# Designing a nanobody against a surface-adhesin protein E-like domain

The target is the surface-adhesin protein E-like domain-containing protein from Candidatus Manganitrophaceae bacterium.

Target sequence: MYTKIILGLFSLFLLMPAQGHANESNWLLFGEEKLFDHYYDENNFIRNEENVIGVWIKVVPKTQEAIDSLLESRRLRAFQMDGYKDYQFTVSAIEIDCTNKTRAMMESRDYGKLGRVLDKVGAVTRNPRPINPNDHPYAFYLKILCKKHPK

Starting nanobody, numbered sequentially along the chain: QVQLAESGGGLVQAGGSLRLSCAASGRTSSLFYMGWFRQAPGKERDFVAGIRLDVGNTYYADSVKGRFTITRDNYKNTLYLQMDSLKPEDTAVYYCKGEDDFDVFGPPYEVWGQGTLVTVSS

Backbone model:
């Protein structure tokens, strides 16, 4: 009765945060900016019947200034800095509701050299937020990634 | 979105204790980090203590370790700072900060309270 509607939402949580990567990754470039390149993992891309996609996105800083900005933000919050001299890129698990234009960040991992995970931030609860037209980079993600599995 | 309101500041003698509160209201489930910062007259705002809400880890500036304790009551959506063994150099306006969602490649969206004054007399 009321439980069936709630279970549909929980199914997306189980698919994204529990696995890490179910298949070997294949990173495809889909966005180029002055400071960052954006890749998605085509082998771990899912879409449910409600037009919600689950995707892993890798973002690679292209300049030392982009890296230094991230490092300074961490330092100002007194987050641990172990291994961050070797920081390379960040990989995030994101759910995008292509119909209602919302996104939810499920997990973010910072990687260093040799595949070392430097830090991991996971969502306490699923927290969808609207994607507004000026909401960089999520408006761009919505526009590009929602087309990848047309119904 | 999220609003923060501090309380509990006041005048206390050196060696004394105070407990600050930061009540969070609005869309509080989006918060992944909350913290306390302080600003003494003529100085920049400095980090005091913080808590990662996703994993529960706490962080402290060296100057307050062992004296201050940060905690959160999830039911009341309230962040606390227990301040013990207070010193005159702890005198400052104390601000509560919430970080609402995280941006991988820039500062997260952040919200601040209006601040509460703590004065520690010698």
């Amino acid at each position: 009765m009321y439980t069936k509607i709630i279970l549909g939402l929980f199914s997306l949580f189980l698919l994204m945060p529990a696995q890490g990567h179910a298949n070997e990754s294949n990173w495809l470039l889909f966005g180029e900016e002055k400071l960052f390149d954006h890749y998605y993992d085509e082998n771990n891309f899912i879409r449910n019947e409600e037009n919600v996609i689950g995707v892993w996105i890798k973002v690679v800083p292209k300049t030392q200034e982009a890296i230094d900005s991230l490092l300074e933000s961490r330092r100002l919050r007194a987050f641990q800095m172990d291994g961050y001299k070797d920081y390379q890129f960040t990989v995030s698990a994101i759910e995008i509701d292509c119909t209602n234009k919302t996104r939810a960040m499920m997990e973010s991992r910072d990687y260093g050299k040799l595949g070392r995970v430097l830090d991991k931030v996971g969502a306490v609860t699923r927290n969808p937020r609207p994607i507004n037209p000026n909401d960089h980079p999520y408006a761009f993600y919505l526009k590009i990634l929602c087309k990848k599995h047309p119904k | 979105q999220v609003q923060l309101a501090e309380s509990g500041g006041g005048l206390v003698q050196a060696g004394g204790s105070l407990r600050l509160s930061c009540a969070a209201s609005g869309r509080t489930s989006s918060l992944f980090y909350m913290g306390w910062f302080r600003q003494a007259p003529g100085k920049e705002r400095d980090f005091v203590a913080g808590i990662r809400l996703d994993v529960g880890n706490t962080y402290y500036a060296d100057s307050v370790k062992g004296r201050f304790t940060i905690t959160r009551d999830n039911y009341k959506n309230t962040l606390y700072l227990q301040m013990d063994s207070l010193k005159p150099e702890d005198t400052a306006v104390y601000y509560c900060k919430g970080e609402d969602d995280f941006d991988v490649f820039g500062p997260p969206y952040e919200v601040w309270g209006q601040g509460t004054l703590v004065t520690v007399s010698s």

All structures and binding outcomes here are computed predictions, not measurements.

1. The binder's Tyr59, in CDR2, rests against target Ala78 and Phe79, and its Phe105, in CDR3, against target Phe36, Val59 and Thr90. Does p.Tyr59Met/p.Phe105Thr cost us any binding? No, predicted binding improves greatly, and we carry both mutations forward. Met59 keeps the same partners and Thr105 releases target Thr90, while binder Ser29, Asp100 and Val104 gain contacts. A smaller residue 105 may let the loop settle, though either mutation could be responsible.

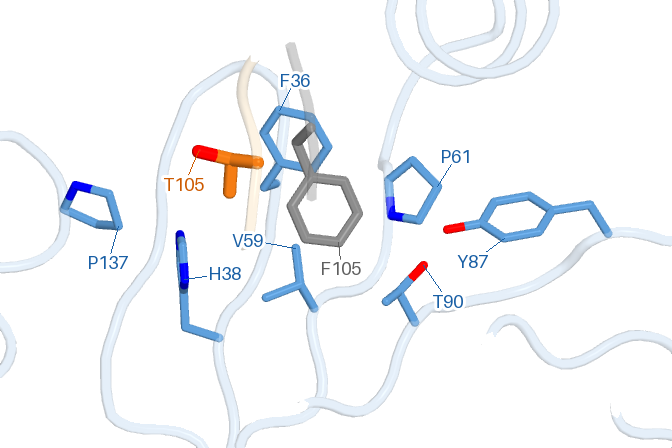
The p.Phe105Thr site, with the old side chain gray, the new one orange and target residues, including Phe36, Val59 and Thr90, blue. The close-ups each come from a single predicted structure, whose polar contacts are dashed; the description keeps to bonds found in a majority of the models.

2. Binder Asp54, in CDR2, hydrogen-bonds to the target's Gly122 backbone, while CDR3's Phe102 lies against target Met105 and Val121 through Ala123. After p.Asp54Asn/p.Phe102Tyr, does binding go down? Yes, it is predicted to fall far below the best design so far. Asn54 loses the bond, and Tyr102 exchanges target Val121 through Ala123 for Ser108 and Tyr138. The added hydroxyl may suit the original nonpolar patch poorly.

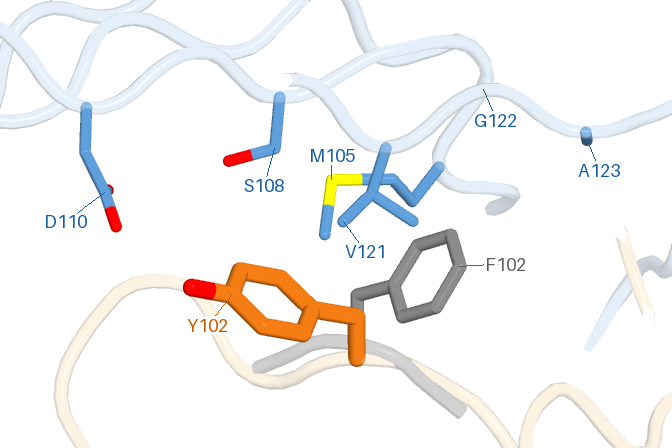
The p.Phe102Tyr site with target Met105, Ser108 and Val121.

3. CDR2's Leu53 grazes target Val124, and CDR3's Asp101 forms salt bridges with target Arg103 and Arg129. Is p.Leu53Trp/p.Asp101Glu better, worse or a tie? Worse, by prediction. Both bridges survive and Trp53 adds no firm contact, but binder Asp100 and Thr105 each lose one. The longer acid perhaps displaces CDR3.

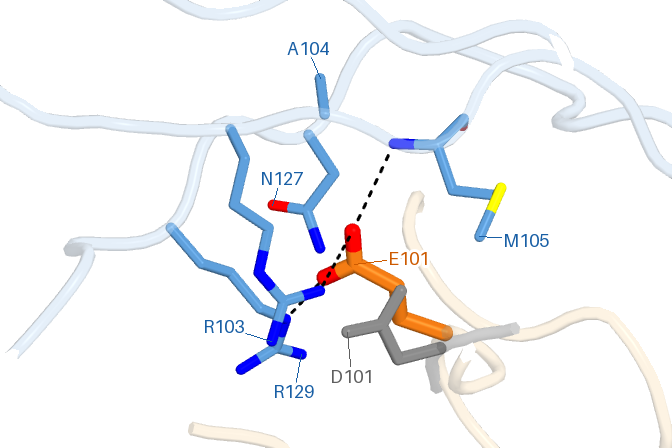
The p.Asp101Glu site with target Arg103 and Arg129.

4. CDR1's Tyr33 leans on target Arg77 and Phe79, and binder Thr105 on target Phe36 and Val59. With p.Tyr33Glu/p.Thr105Leu, would the complex be more or less stable? Much less stable, as modelled. The binder shifts, Glu33 pairs with Arg77 but leaves Phe79, and Leu105 moves to target Met105, Pro137 and Tyr138. New salt bridges apparently cannot repay the disruption.

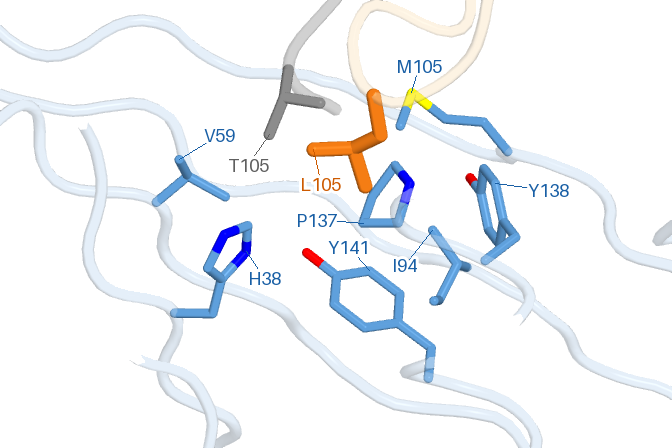
The p.Thr105Leu site with target Val59, Met105 and Tyr138.

5. Binder Tyr33 contacts target Arg77 and Phe79, while binder Asp101 pairs with target Arg103 and Arg129. Is p.Tyr33Arg/p.Asp101Glu affinity-enhancing, affinity-reducing or neutral? Strongly affinity-reducing, in the prediction. No reliable bound arrangement emerges, so repulsion between the new arginine and target Arg77 is only a guess.

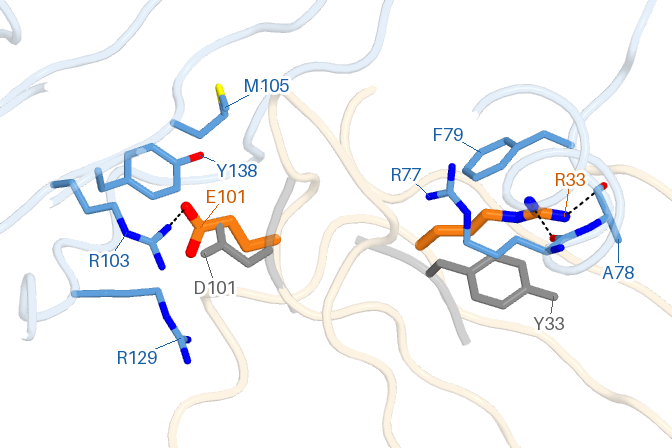
The p.Tyr33Arg/p.Asp101Glu sites with target Arg77, Phe79, Arg103 and Arg129.

6. In CDR1, Ser29 makes a backbone hydrogen bond to target Thr125; binder Phe102 covers the target patch around Met105 and Val121. Does p.Ser29Gln/p.Phe102Thr cost us anything? Yes, predicted binding is weaker. Gln29 preserves the bond, but Thr102 only skims target Met105 and Tyr138, probably being too small to replace the ring.

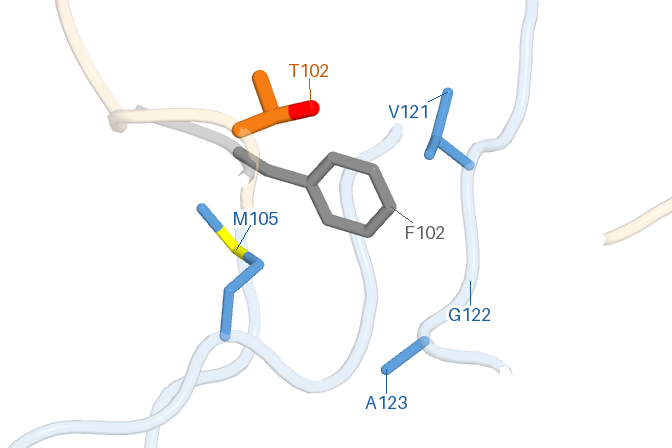
The p.Phe102Thr site with target Met105 and Val121 through Ala123.

7. Binder Asp101 bridges target Arg103 and Arg129, and CDR3's Val104 sits among target Val59, Met105, Pro137, Tyr138 and Tyr141. After p.Asp101Glu/p.Val104Glu, does binding drop? Yes, the computed drop is large. The binder's placement is too uncertain to give contacts, but burying a charge among largely nonpolar neighbours is plausibly costly.

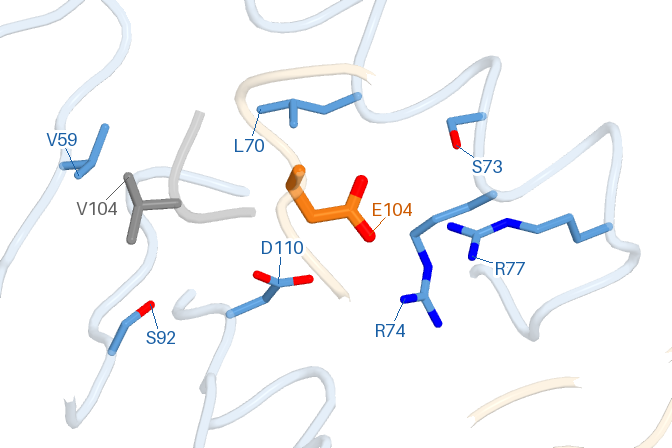
The p.Val104Glu site, laid onto the earlier design's pose, with target Val59, Leu70 and Arg77.

8. CDR1's Arg27 hydrogen-bonds to target Asn127, and binder Asp54 to the target's Gly122 backbone. Would you call p.Arg27Lys/p.Asp54Met better, worse or tied? Far worse, in the model. Both bonds vanish and the binder repositions, suggesting that one or both help hold it in register.

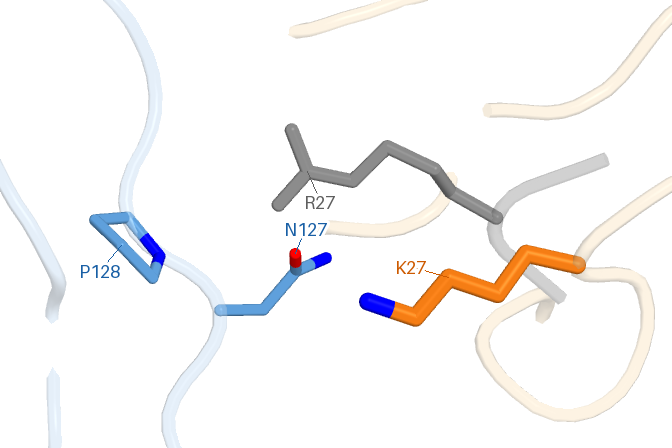
The p.Arg27Lys site with target Asn127 and Pro128.

9. Binder Ser29 bonds through its backbone to target Thr125, and CDR3's Glu99 forms a salt bridge with target Arg77. Say we introduce p.Ser29Lys/p.Glu99Trp: gain, loss or no real change? A large predicted loss. There is no dependable structure to explain it, although tryptophan necessarily gives up the charge pairing.

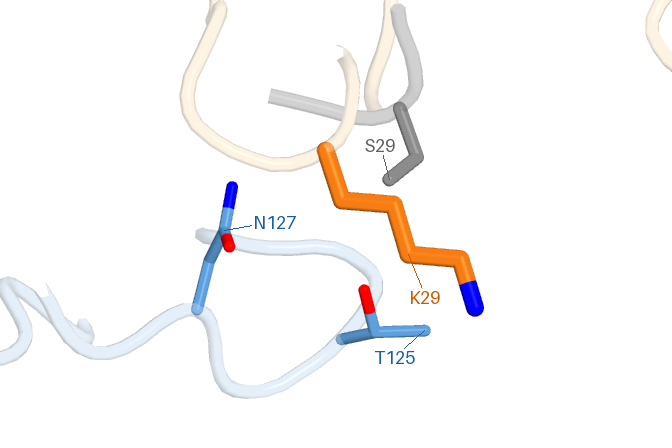
The p.Ser29Lys site with target Thr125 and Asn127.

10. Binder Met59 touches target Ala78 and Phe79, while CDR3's Asp100 pairs with target Arg129 and makes a backbone bond to target Asn127. Does p.Met59Leu/p.Asp100Tyr enhance affinity, reduce it or leave it alone? It sharply reduces predicted affinity. The complex cannot be modelled with confidence; removal of the salt bridge is one possible cause.

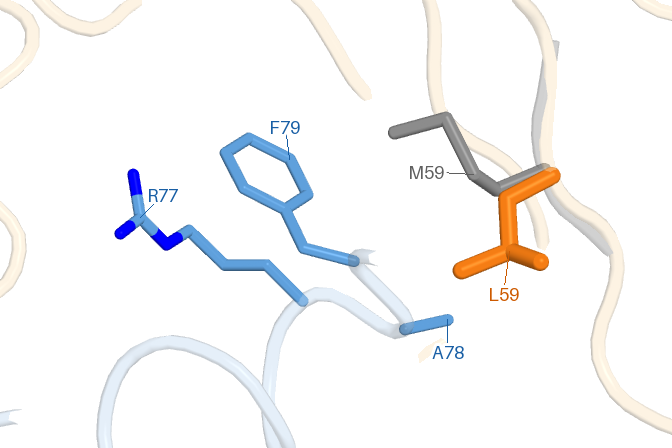
The p.Met59Leu site, laid onto the earlier design's pose, with target Arg77, Ala78 and Phe79.

11. In CDR1, Leu31 brushes target Val124 and Phe32 meets target Val121. Would p.Leu31Phe/p.Phe32Leu make the complex more or less stable? About equally stable, by prediction, so neither mutation is kept. Phe31 remains peripheral and Leu32 moves to target Ala123 and Val124, seemingly an even exchange of nonpolar contacts.

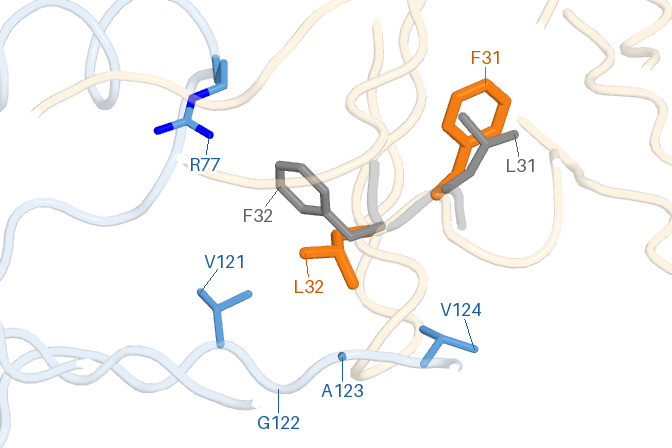
The p.Leu31Phe/p.Phe32Leu sites with target Val121, Ala123 and Val124.

12. Within CDR3, Asp101 engages target Arg103 and Arg129, and Asp103 lightly touches target Met105, Pro137 and Tyr138. Does p.Asp101Met/p.Asp103Arg cost us binding? No, predicted binding holds, though the best design so far stays unchanged. Arg103 of the binder makes little contact, while Met101 finds target Met105, Glu107 and Val121 through Ala123. That packing may offset the lost salt bridges.

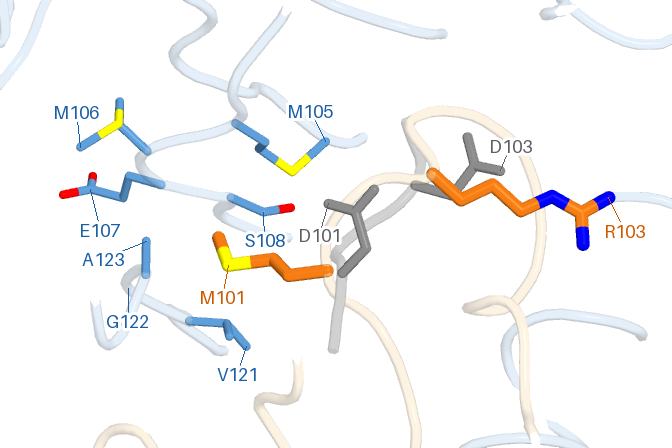
The p.Asp101Met/p.Asp103Arg sites with target Met105, Glu107 and Val121.

13. Binder Asp54 bonds to target Gly122, and CDR3's Tyr109 just reaches target Arg103. After p.Asp54Asn/p.Tyr109His, does binding go down? Yes, computed binding declines. His109 gains a hydrogen bond to target Arg129, but Asn54 again loses the Gly122 bond, hinting that this backbone prefers a charged acceptor.

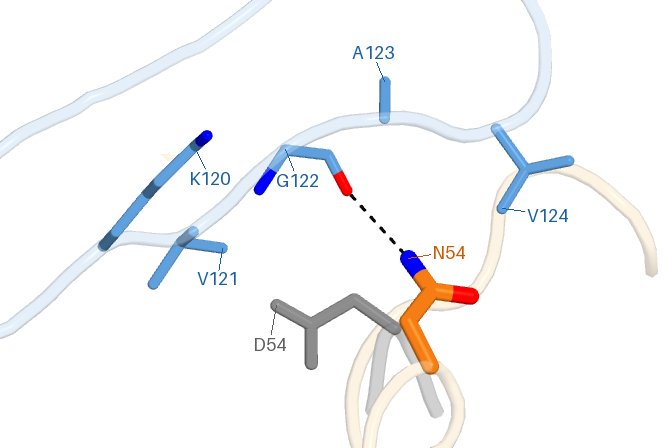
The p.Asp54Asn site with target Lys120 through Val124.

14. Binder Asp54 holds target Gly122, and binder Asp100 holds target Asn127 and Arg129. Is p.Asp54Tyr/p.Asp100Gln better, worse or level? Far worse, as predicted. Tyr54 finds no lasting partner, Gln100 scarcely reaches Arg129, and the binder shifts, probably because polar anchors are gone.

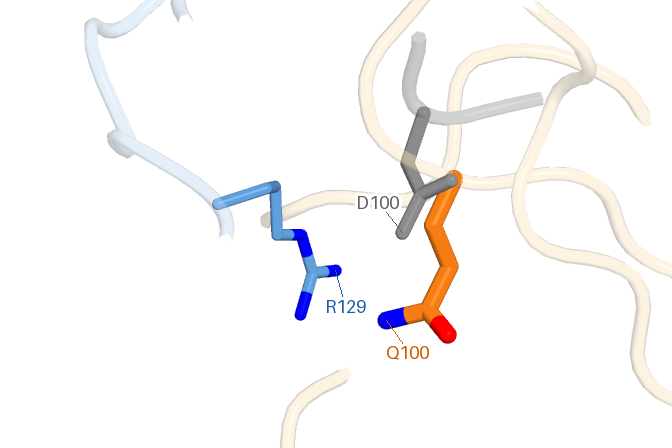
The p.Asp100Gln site with target Arg129.

15. Binder Phe32 rests on target Val121, while CDR3's Gly106 has no consistent target partner. Suppose we make p.Phe32Trp/p.Gly106Ala: gain, loss or no real change? A predicted gain, and both mutations join the best design so far. Trp32 spans target Phe79 and Val121, and binder Val104 trades target Met105 for Leu70 and Thr90. The larger ring may link two patches, or alanine may stiffen the loop; this variant cannot separate the two.

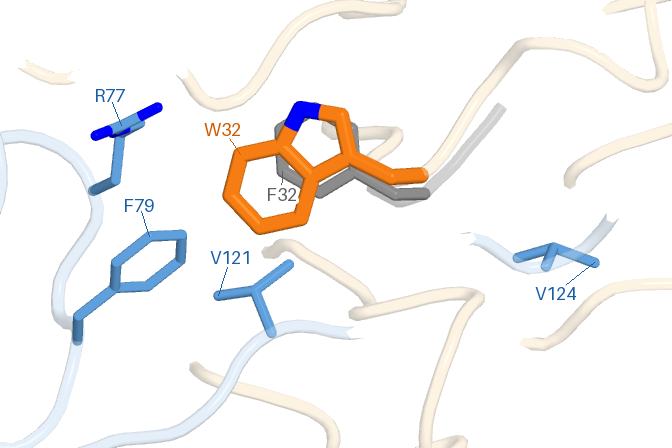
The p.Phe32Trp site with target Phe79 and Val121.

16. Binder Tyr33 lies against target Arg77 and Phe79, and binder Thr105 now against target Phe36, His38 and Val59. Is p.Tyr33Ile/p.Thr105Ile affinity-enhancing, affinity-reducing or neutral? It is predicted to be strongly affinity-reducing. Ile33 keeps only Phe79, and Ile105 relocates toward target Met105 and Tyr138. Either the missing ring or the displaced loop could explain it.

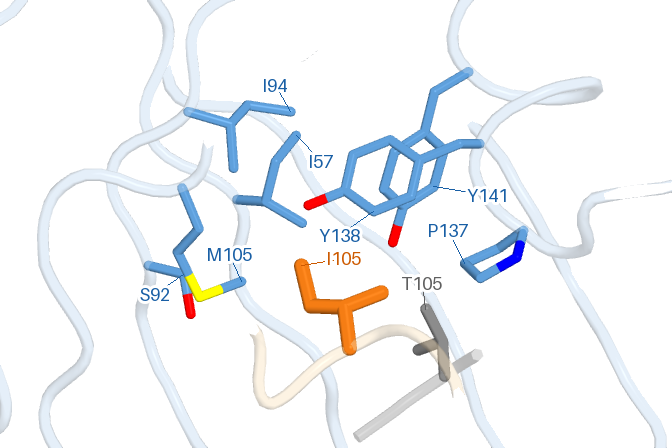
The p.Thr105Ile site, with the old binder laid onto the new pose, beside target Met105, Pro137 and Tyr138.

17. CDR1's Ser30 touches target Asn127, while CDR3's Glu110 makes no persistent contact. Would p.Ser30Tyr/p.Glu110Asp leave the complex more or less stable? About equally stable in the model, and we keep neither. Tyr30 spreads across target Thr125, Arg126 and Asn127, but binder Glu99 loses packing against target Arg77, possibly cancelling any benefit.

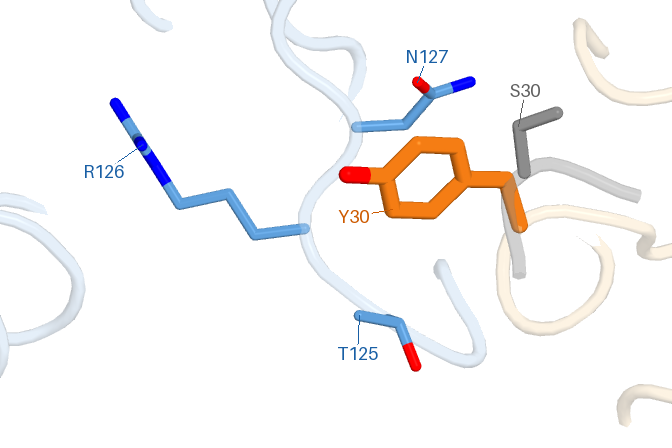
The p.Ser30Tyr site with target Thr125, Arg126 and Asn127.

18. Binder Ser30 meets target Asn127, and CDR3's Pro107 has no regular partner. Does p.Ser30Tyr/p.Pro107Glu cost us anything? No, predicted binding holds, but neither mutation is adopted. Tyr30 again covers target Thr125 through Asn127, and Glu107 grazes target Ser69, Leu70 and Ser73. Binder Asp54 loses its hydrogen bond, so gains and losses may balance.

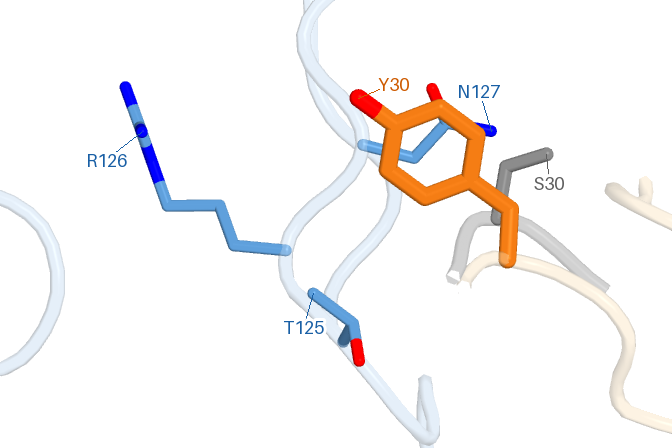
The p.Ser30Tyr site in this variant, with target Thr125 through Asn127.

The best design overall carries p.Phe32Trp/p.Tyr59Met/p.Phe105Thr/p.Gly106Ala. It is predicted to bind far better than the starting nanobody, with moderate confidence in the modelled interface.

Final sequence: QVQLAESGGGLVQAGGSLRLSCAASGRTSSLWYMGWFRQAPGKERDFVAGIRLDVGNTMYADSVKGRFTITRDNYKNTLYLQMDSLKPEDTAVYYCKGEDDFDVTAPPYEVWGQGTLVTVSS

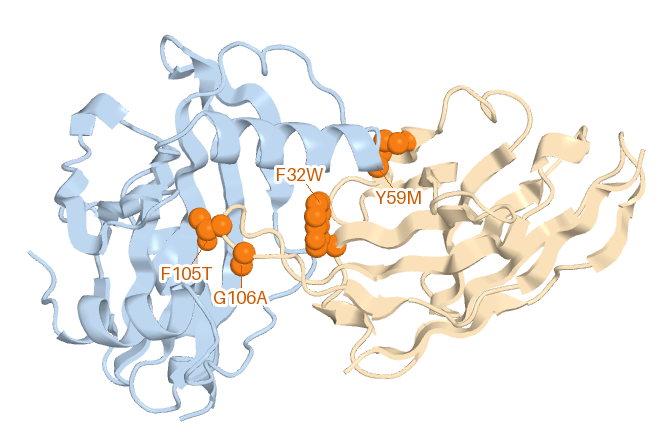
The whole final complex, with the target pale blue, the binder pale orange and side chains that differ from the start as orange spheres.

What, then, does this target want? The predictions favor aromatic binder residues over its nonpolar patches: Trp32 between target Phe79 and Val121, Tyr33 against target Arg77 and Phe79, and Phe102 against target Met105 and Val121. They also favor the binder's flexible Met59 beside target Ala78, and its compact, uncharged Val104 and Thr105 near target Val59, followed in the loop by Ala106.

Around these, the predictions favor keeping the binder's polar anchors: Glu99 to target Arg77, Asp100 to target Arg129, Asp54 to target Gly122 and Arg27 to target Asn127. Binder Arg52 pairs with target Asp119 but is never varied. Binder positions 30 and 31 appear to tolerate aromatics, and position 101 accepts methionine, at least alongside arginine at 103.

The changes to avoid in the binder appear to be replacing Tyr33, Asp54, Asp100 or Phe102, lengthening Asp101 to glutamate, making position 104 acidic, and putting leucine or isoleucine at 105. Because every variant pairs two mutations, each preference remains an inference.